# Substitutions in a nanobody against a bacterial SCP2 domain-containing protein

The target is an SCP2 domain-containing protein from bacteria.

Target sequence: MIADIFASLDQHFQPQALQKPQSYYFSIDDQKKTVLLSPEGCRVEEGKTLENADCVCKTSAEFFLKVWNDCYQPSLSDFLTGRIKSNNPDMLKLFLRAFSK

Starting nanobody, numbered sequentially along the chain: QVQLQESGGGLVMTGGSLRLSCAVSGRTFSIYAMAWFRQAPGKEREFVSGMLSSFDGGYSADSVKDRFTISRDKTKNTVYLQMNSLKPEDTAVYYCAAVNEIGDGSLLKPEEFDYWGQGTQVTVSS

This is the structural model for those sequences.
């Protein structure tokens, strides 16, 4: 489940994947999460807690679970068709790498 | 504002090739996505090929995926559509489009794009 994934993110975070602090806002159907990643750790907050996160990601629970559980790499067509939307797809790639996905 | 100017259209025989150009000016650093659409007489605009500023490469509609390729020259602020193996059904006005912000819909839809060129006619004869 989406909520369970985000609740346990800090247990799987690999800080060596990051060079600097990065902020994320995820809108996954009705689940809204703000994630703060830094070399020092991972913090998850409910809802939109930052006005201007570095990376915004909007997708469905189904598509997110495909990426997270099935190792699916989002393609250009996925972004163009709107199955996943982000202002910074490269930062999404870094997010996935930070959790070995 | 972003301004778009298409060029490179014309009359070509079946099996021929054309390269369309879309010169981009104005606030070019804020563009999120660009795409080519086409409109044949009596039909709605349809997606041909598109790209995101953050990706290398493009995506083309199934009907043209083996024949049309979108590309970009960042130094010239120009987007191209290379059209090979042209067929009479490719005859249409071709439009370059751009958008700066993520919308709620699909980028395969013309409604998601805010900036449009004037179009360039491509006519493929038998």
């Amino acid at each position: 489940m989406i909520a369970d994934i985000f609740a346990s993110l800090d247990q799987h975070f690999q800080p060596q994947a990051l060079q600097k602090p990065q902020s994320y806002y995820f809108s996954i159907d009705d689940q809204k999460k703000t994630v703060l990643l830094s070399p020092e750790g991972c913090r998850v907050e409910e809802g939109k807690t930052l006005e201007n996160a570095d990376c915004v990601c909007k997708t469905s629970a189904e598509f997110f679970l495909k990426v997270w559980n099935d190792c699916y790499q989002p393609s250009l067509s996925d972004f163009l068709t709107g199955r996943i939307k982000s202002n910074n797809p490269d930062m999404l790639k870094l997010f996935l790498r930070a959790f070995s996905k | 504002q972003v301004q778009l100017q298409e060029s490179g259209g014309g009359l070509v025989m079946t099996g021929g090739s054309l390269r369309l150009s879309c010169a981009v000016s104005g606030r070019t650093f804020s563009i999120y996505a660009m795409a080519w659409f086409r409109q044949a007489p009596g039909k709605e605009r349809e997606f041909v090929s598109g790209m995101l500023s953050s990706f290398d490469g493009g995506y083309s509609a199934d009907s043209v995926k083996d024949r049309f390729t979108i590309s970009r020259d960042k130094t010239k602020n120009t987007v191209y559509l290379q059209m090979n193996s042209l067929k009479p059904e490719d005859t249409a006005v071709y439009y370059c489009a751009a958008v700066n912000e993520i919308g709620d819909g699909s980028l395969l839809k013309p409604e998601e794009f805010d900036y449009w060129g004037q179009g360039t006619q491509v006519t493929v004869s038998s």

Every structure described here, and every gain, loss or lack of change in stability, is computed rather than measured.

## Trial 1: G105P and L107I

The starting design is the first reference, and both substitutions fall in its CDR3. Gly105 hydrogen-bonds through its backbone to target Lys85. Leu107 rests against target Leu80 and shares a backbone-to-backbone hydrogen bond with it.

The pair is predicted to destabilize the complex severely, and the reference stays. The variant cannot be placed reliably on the target, so its contacts are unknown. Proline has no amide hydrogen and restricts the backbone, while isoleucine branches close to the main chain. Either could disturb a loop that binds through its backbone.

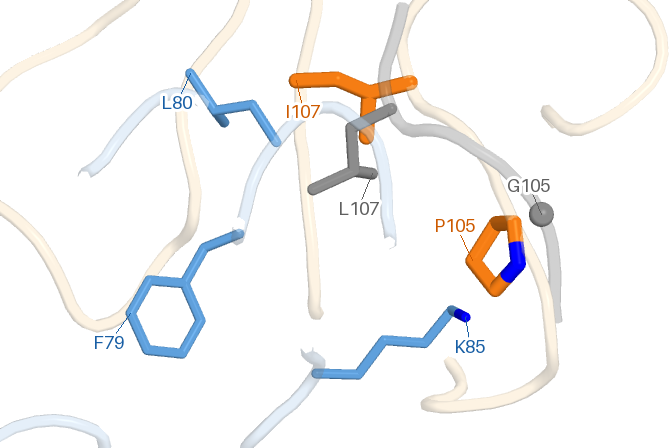
L107I and G105P near target Phe79, Leu80 and Lys85, with old side chains in gray, new ones in orange and target residues in blue. Here and below, any dashes link polar atoms that lie close in one sampled model; the text counts only contacts that most of the models share.

## Trial 2: I102P

Ile102, in CDR3, lies against the target loop formed by Lys85, Ser86 and Asn87.

Proline here is predicted to stabilize the complex, and the variant becomes the reference. Pro102 only grazes target Ser86, and binder Ser106 loses its hydrogen bond to the backbone of target Thr81. These thinner contacts do not explain the gain. One possibility is that the proline ring holds CDR3 near its bound shape, reducing the entropic cost of binding.

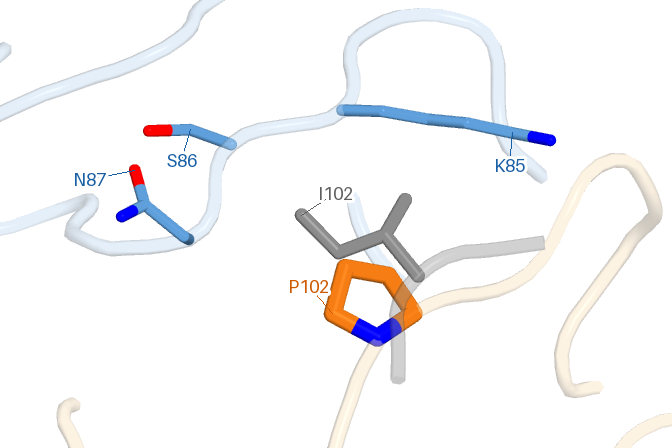
I102P beside target Lys85, Ser86 and Asn87.

## Trial 3: E101R and K109G

Glu101 and Lys109 are CDR3 residues with no persistent contact with the target. One substitution reverses a charge, and the other removes a side chain.

Together they are predicted to stabilize the complex strongly, and both enter the reference. Neither new residue makes a lasting target contact. Elsewhere in the binder, Pro102 now meets target Asn87, while Ser106 loses its packing against target Thr81. Such small shifts hardly account for the size of the gain. The effect may come through loop shape or electrostatics, and it cannot be assigned to either substitution alone.

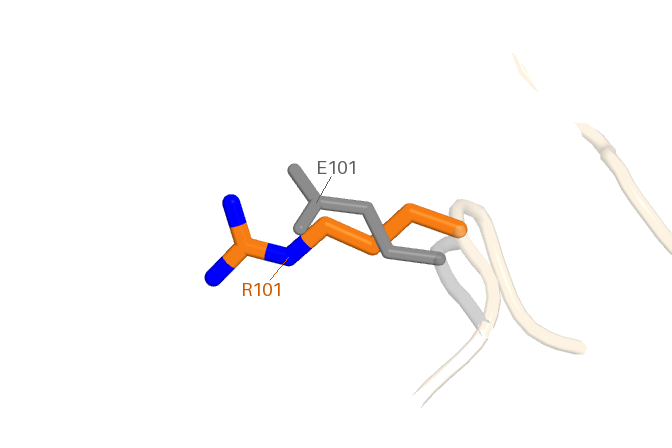
E101R, with no target residue close enough to be drawn.

## Trial 4: G50W and G105D

Gly50, in CDR2, makes only glancing contact with target Leu76 and Leu80. Gly105 supplies a CDR3 backbone hydrogen bond to target Lys85.

The predicted result is a large destabilization, so neither substitution is kept. No dependable bound structure emerges. Tryptophan may need more room than exists beside the two target leucines, and aspartate allows fewer backbone angles than glycine. This trial cannot separate the two effects.

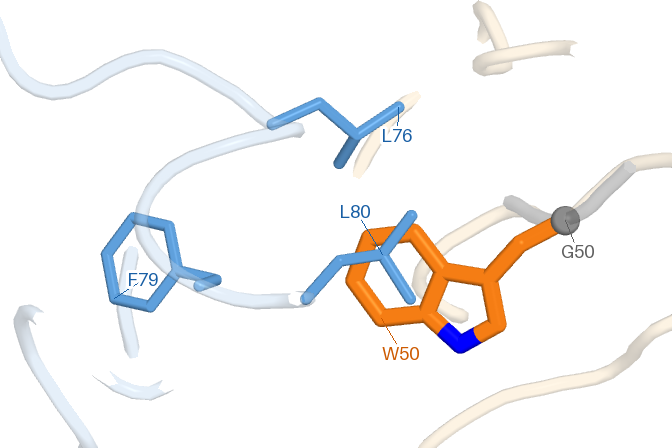
G50W near target Leu76, Phe79 and Leu80.

## Trial 5: G58V

Gly58 sits in CDR2 and just brushes target Leu76.

Valine is predicted to destabilize the complex greatly, leaving the reference unchanged. Val58 makes the same marginal contact, and binder Ser54 loses touch with target Pro89. The added hydrophobic side chain thus gains no real packing. Glycine may permit a CDR2 conformation that residues with side chains adopt poorly.

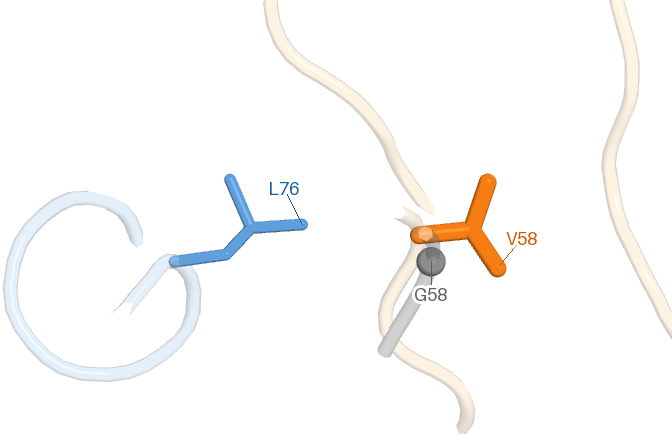
G58V next to target Leu76.

## Trial 6: G50T and F55Y

Both positions belong to CDR2. Gly50 lies at the edge of contact with target Leu76 and Leu80, while the ring of Phe55 sits against target Ser75, Leu76 and Phe79.

A large destabilization is predicted, and the pair is dropped. The variant's position on the target is too uncertain to interpret. Each substitution brings a hydroxyl group toward a mostly nonpolar surface, where shedding water without finding a hydrogen-bond partner would be costly. Crowding by the branched threonine is also possible.

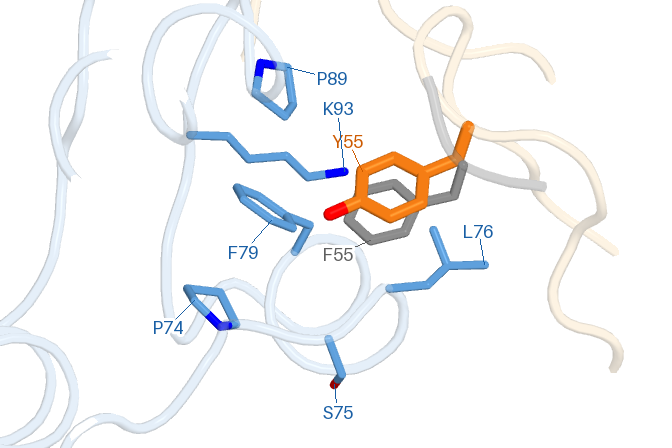
F55Y among target Pro74, Ser75, Leu76, Phe79, Pro89 and Lys93.

## Trial 7: Y59T and S106L

Tyr59, in CDR2, covers target Leu76, Ser77 and Leu80. Ser106, in CDR3, hydrogen-bonds to the backbone of target Leu80.

These substitutions are predicted to destabilize the complex sharply and are not carried forward. The model gives no trustworthy binding arrangement. Threonine is probably too short to cover the helical surface as tyrosine does, and leucine has no hydroxyl to offer the target backbone. Either loss could contribute.

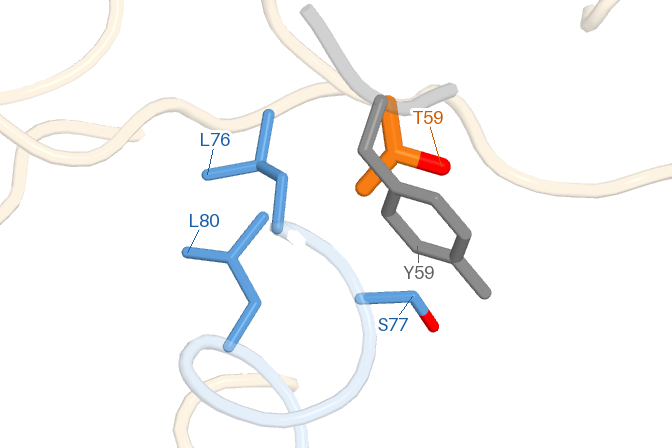
Y59T near target Leu76, Ser77 and Leu80.

## Trial 8: G50Y and L107M

Gly50 in CDR2 lightly contacts target Leu76 and Leu80. Leu107 in CDR3 engages the same Leu80 through both packing and a main-chain hydrogen bond.

The reference holds, because the pair is predicted to destabilize the complex heavily. The bound geometry is again unresolved. Tyrosine, like tryptophan, may overfill the space at position 50. Methionine preserves hydrophobicity at 107 but is more flexible than leucine, and its own effect is unknown.

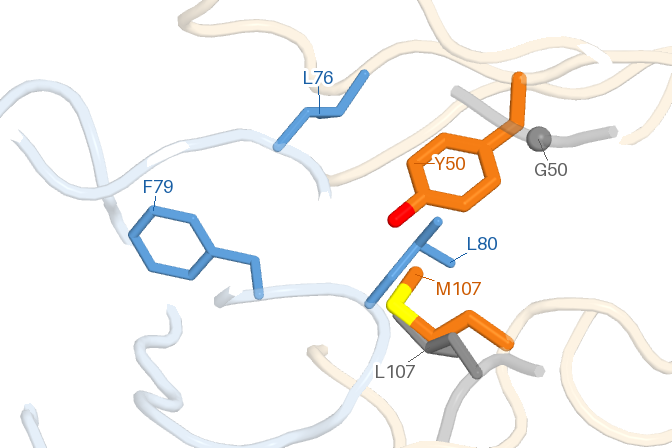
G50Y and L107M near target Leu76, Phe79 and Leu80.

## Trial 9: G50A and L52I

In CDR2, Gly50 scarcely reaches target Leu76 and Leu80, while Leu52 nestles against target Leu76, Phe79 and Leu80.

This pair is predicted to stabilize the complex, and it joins the reference. Ala50 now makes a definite contact with Leu80, and Ile52 keeps the partners that leucine had. Binder Phe55 gains contact with target Pro89, and binder Ser106 regains target Thr81. Binder Ser54 loses Pro89, as it did with G58V, so that contact appears dispensable.

A methyl group at position 50 plausibly fills a small gap without the bulk or polarity of the residues tried earlier. Ile52 may also improve the fit, so the credit belongs to the pair.

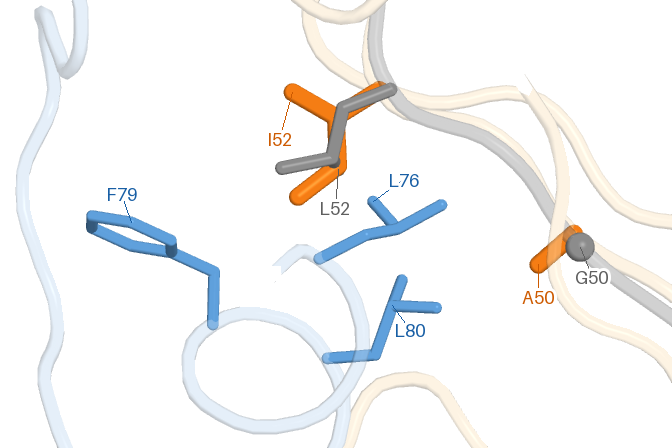
L52I and G50A against target Leu76, Phe79 and Leu80.

## Trial 10: I52V and F55I

These CDR2 residues share a hydrophobic patch. Ile52 contacts target Leu76, Phe79 and Leu80, and Phe55 contacts target Ser75, Leu76, Phe79 and Pro89.

The smaller side chains are predicted to destabilize the complex considerably and are discarded. Val52 no longer reaches Phe79, and Ile55 loses Ser75. Binder Tyr32 also loses its packing with target Asn87, and a backbone hydrogen bond to target Lys85 passes from binder Gly105 to Asp104. The likely lesson is that hydrophobicity alone is insufficient, since side chains must also be large enough to fill the patch.

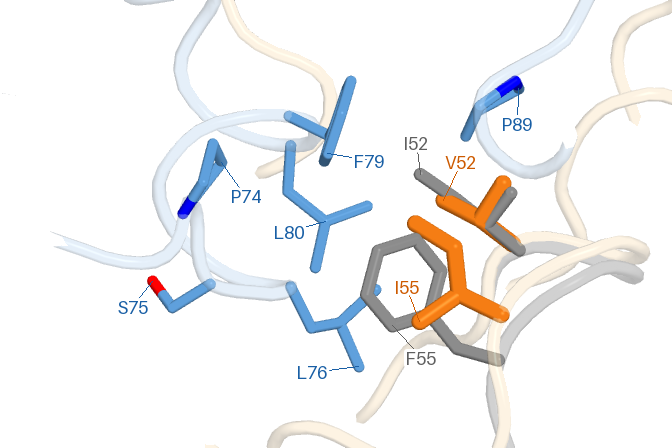
F55I and I52V near target Pro74, Ser75, Leu76, Phe79, Leu80 and Pro89.

## Trial 11: G105P and S106A

In the current reference's CDR3, Gly105 forms its backbone hydrogen bond to target Lys85, and Ser106 leans on target Thr81.

The prediction is a severe destabilization, and the reference is retained. No credible placement is found. Both variants containing Pro105 behave this way, which suggests that proline distorts this stretch of backbone. Neither tests it alone, however, and losing the serine hydroxyl could matter too.

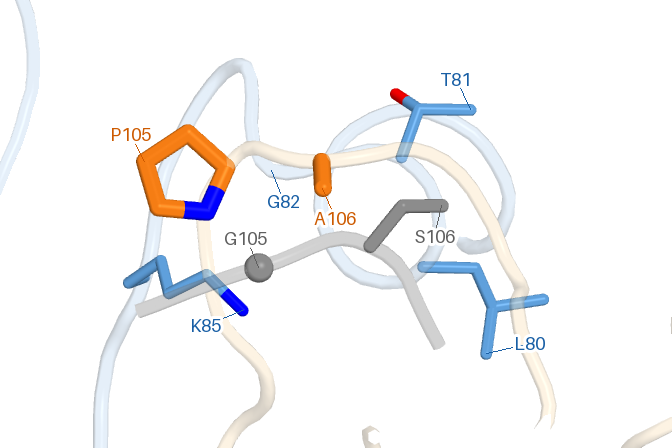
S106A and G105P, laid onto the earlier design's pose, near target Leu80, Thr81, Gly82 and Lys85.

## Trial 12: G57K and L107V

Gly57, in CDR2, makes faint contact with target Leu76. Leu107, in CDR3, lies against target Leu80 and hydrogen-bonds to its main chain.

Both are set aside, as the pair is predicted to destabilize the complex markedly. How the variant would sit on the target is unclear. Lysine brings a long, charged side chain near a hydrophobic residue, and valine shortens the reach toward Leu80. Every replacement of Leu107 has accompanied a large loss, but always alongside another substitution.

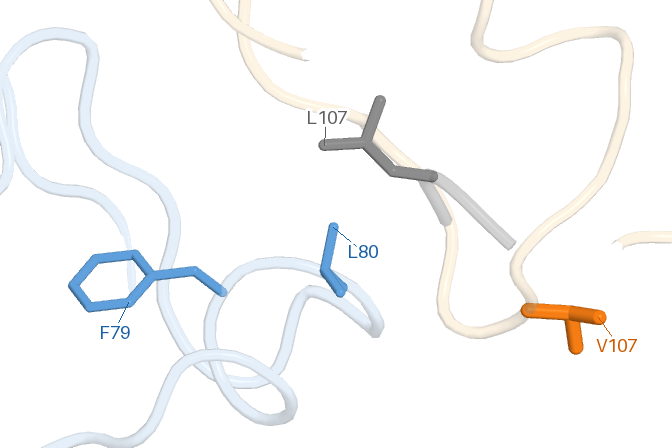
L107V, laid onto the earlier design's pose, near target Phe79 and Leu80.

## Trial 13: A50W

The methyl group of Ala50, in CDR2, touches target Leu80.

Tryptophan alone is predicted to destabilize the complex drastically, so alanine stays. The model cannot settle on a bound arrangement. Because this is a single substitution, the loss can be assigned to position 50. A tight space that accepts a methyl group but excludes larger side chains would fit the alanine, threonine, tyrosine and tryptophan variants alike.

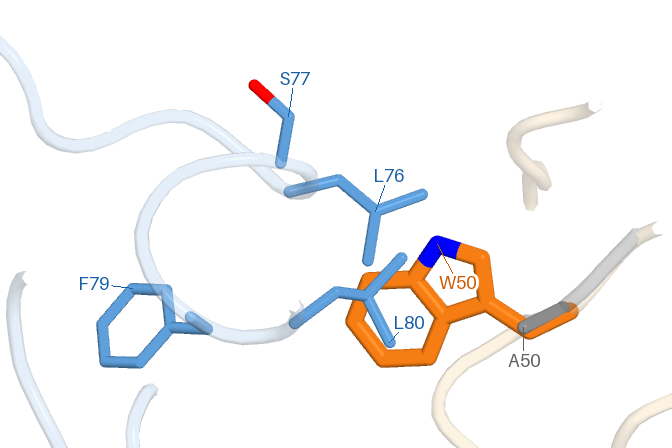
A50W, laid onto the earlier design's pose, near target Leu76, Ser77, Phe79 and Leu80.

## Trial 14: G105Y

Gly105 links CDR3 to target Lys85 through a backbone hydrogen bond.

Tyrosine is predicted to destabilize the complex, though less than the pairs containing Pro105, and it is not adopted. Tyr105 keeps the hydrogen bond, and its ring finds no additional partner. The contacts therefore leave the loss unexplained. A side chain here may strain a backbone conformation that suits glycine.

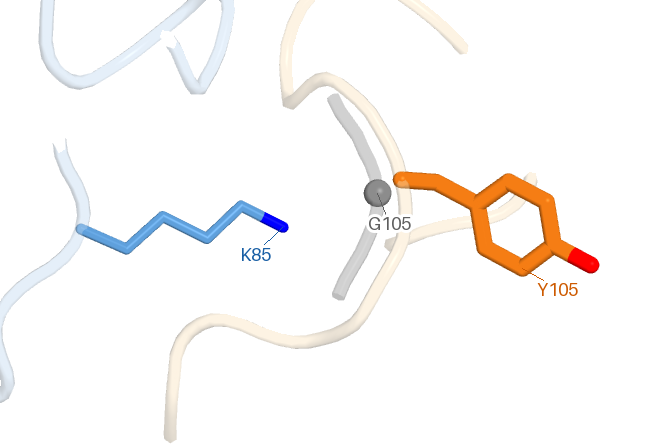
G105Y beside target Lys85.

## Trial 15: G105D and S106H

These CDR3 neighbours contact different target residues: Gly105 hydrogen-bonds to Lys85, and Ser106 rests on Thr81.

The two substitutions are predicted to destabilize the complex, so the reference stands. His106 maintains contact with Thr81, but Asp105 loses the hydrogen bond and only skims target Thr81, Gly82 and Lys85. It forms no salt bridge with the lysine.

Elsewhere in the binder, Gly103 loses its backbone hydrogen bond to Lys85 while Asp104 gains one. Leu108 leaves Thr81, and Pro102 picks up target Ser86. The loop seems to rearrange into a poorer fit, consistent with a preference for glycine at 105, although histidine may contribute.

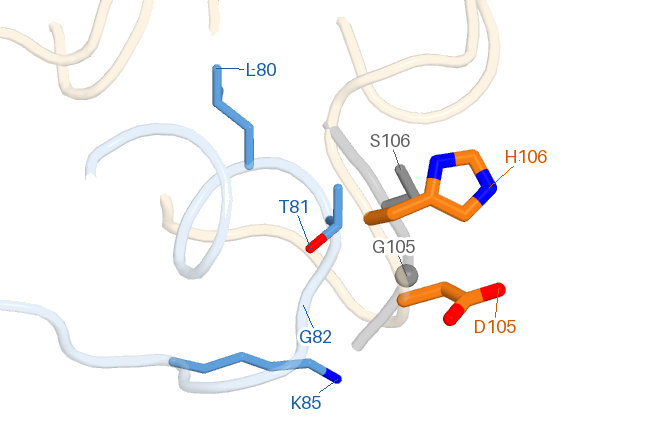
S106H and G105D near target Leu80, Thr81, Gly82 and Lys85.

## Trial 16: G58N and S106N

Gly58 in CDR2 is in slight contact with target Leu76, and Ser106 in CDR3 sits against target Thr81.

With asparagine at both positions, a large destabilization is predicted, and neither is kept. Each new residue retains its predecessor's contact. Binder Phe55 gains target Lys93, and a backbone hydrogen bond to target Lys85 moves from binder Gly105 to Asp104. These changes explain little of the loss. Together with G58V, the result suggests that position 58 has little tolerance for a side chain, though Asn106 may share responsibility.

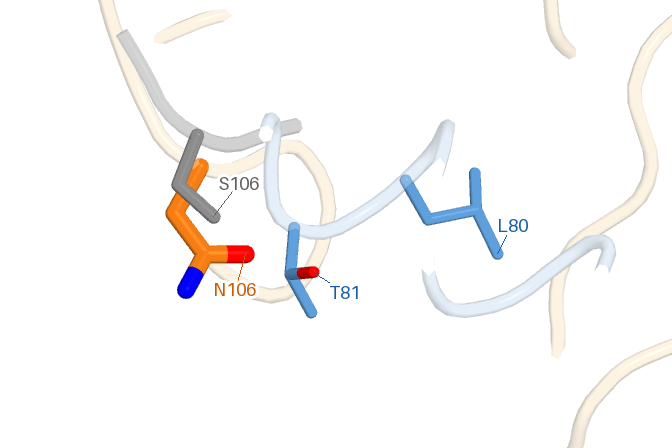
S106N near target Leu80 and Thr81.

## The final design

The best design is the reference established in trial 9, carrying G50A, L52I, E101R, I102P and K109G. Relative to the start, these substitutions are predicted to stabilize the complex strongly, and the interface is modelled with confidence.

Final sequence: QVQLQESGGGLVMTGGSLRLSCAVSGRTFSIYAMAWFRQAPGKEREFVSAMISSFDGGYSADSVKDRFTISRDKTKNTVYLQMNSLKPEDTAVYYCAAVNRPGDGSLLGPEEFDYWGQGTQVTVSS

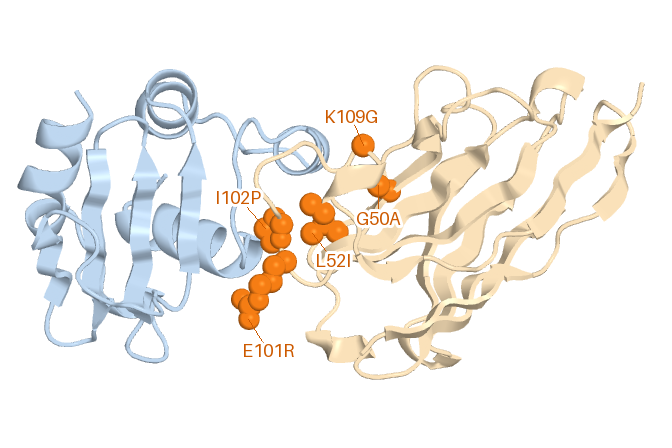
The whole final complex, with the target in pale blue, the binder in pale orange and the side chains that differ from the start as orange spheres.

## What this target wants from a binder

The predictions favor closely fitted hydrophobic cover over the target's helical Leu76, Phe79 and Leu80. In the binder's CDR2, that means a small alanine at 50, an aliphatic residue the size of isoleucine at 52, and aromatic rings at 55 and 59. Phe55 extends the cover to target Ser75 and Pro89, and Tyr59 to target Ser77. From CDR3, Leu107 adds packing and a backbone hydrogen bond at target Leu80, while the compact Ser106 and nonpolar Leu108 meet target Thr81.

At the target's Lys85–Asn87 loop, the predictions favor hydrogen bonds involving the backbone. Binder Gly103 and Gly105 bond to Lys85, and Tyr32 in CDR1 bonds to the Ser86 backbone while resting against Asn87. Proline is favored at binder position 102, also beside Asn87. So is the pair Arg101 and Gly109, although neither makes steady target contact.

The clearest things to avoid, each supported by a single substitution, are tryptophan at binder position 50, valine at 58 and tyrosine at 105. Paired substitutions also argue, less directly, against proline or aspartate at 105, shrinking the side chains at 52, 55 or 59, adding a hydroxyl at 50 or 55, and replacing Gly57, Ser106 or Leu107.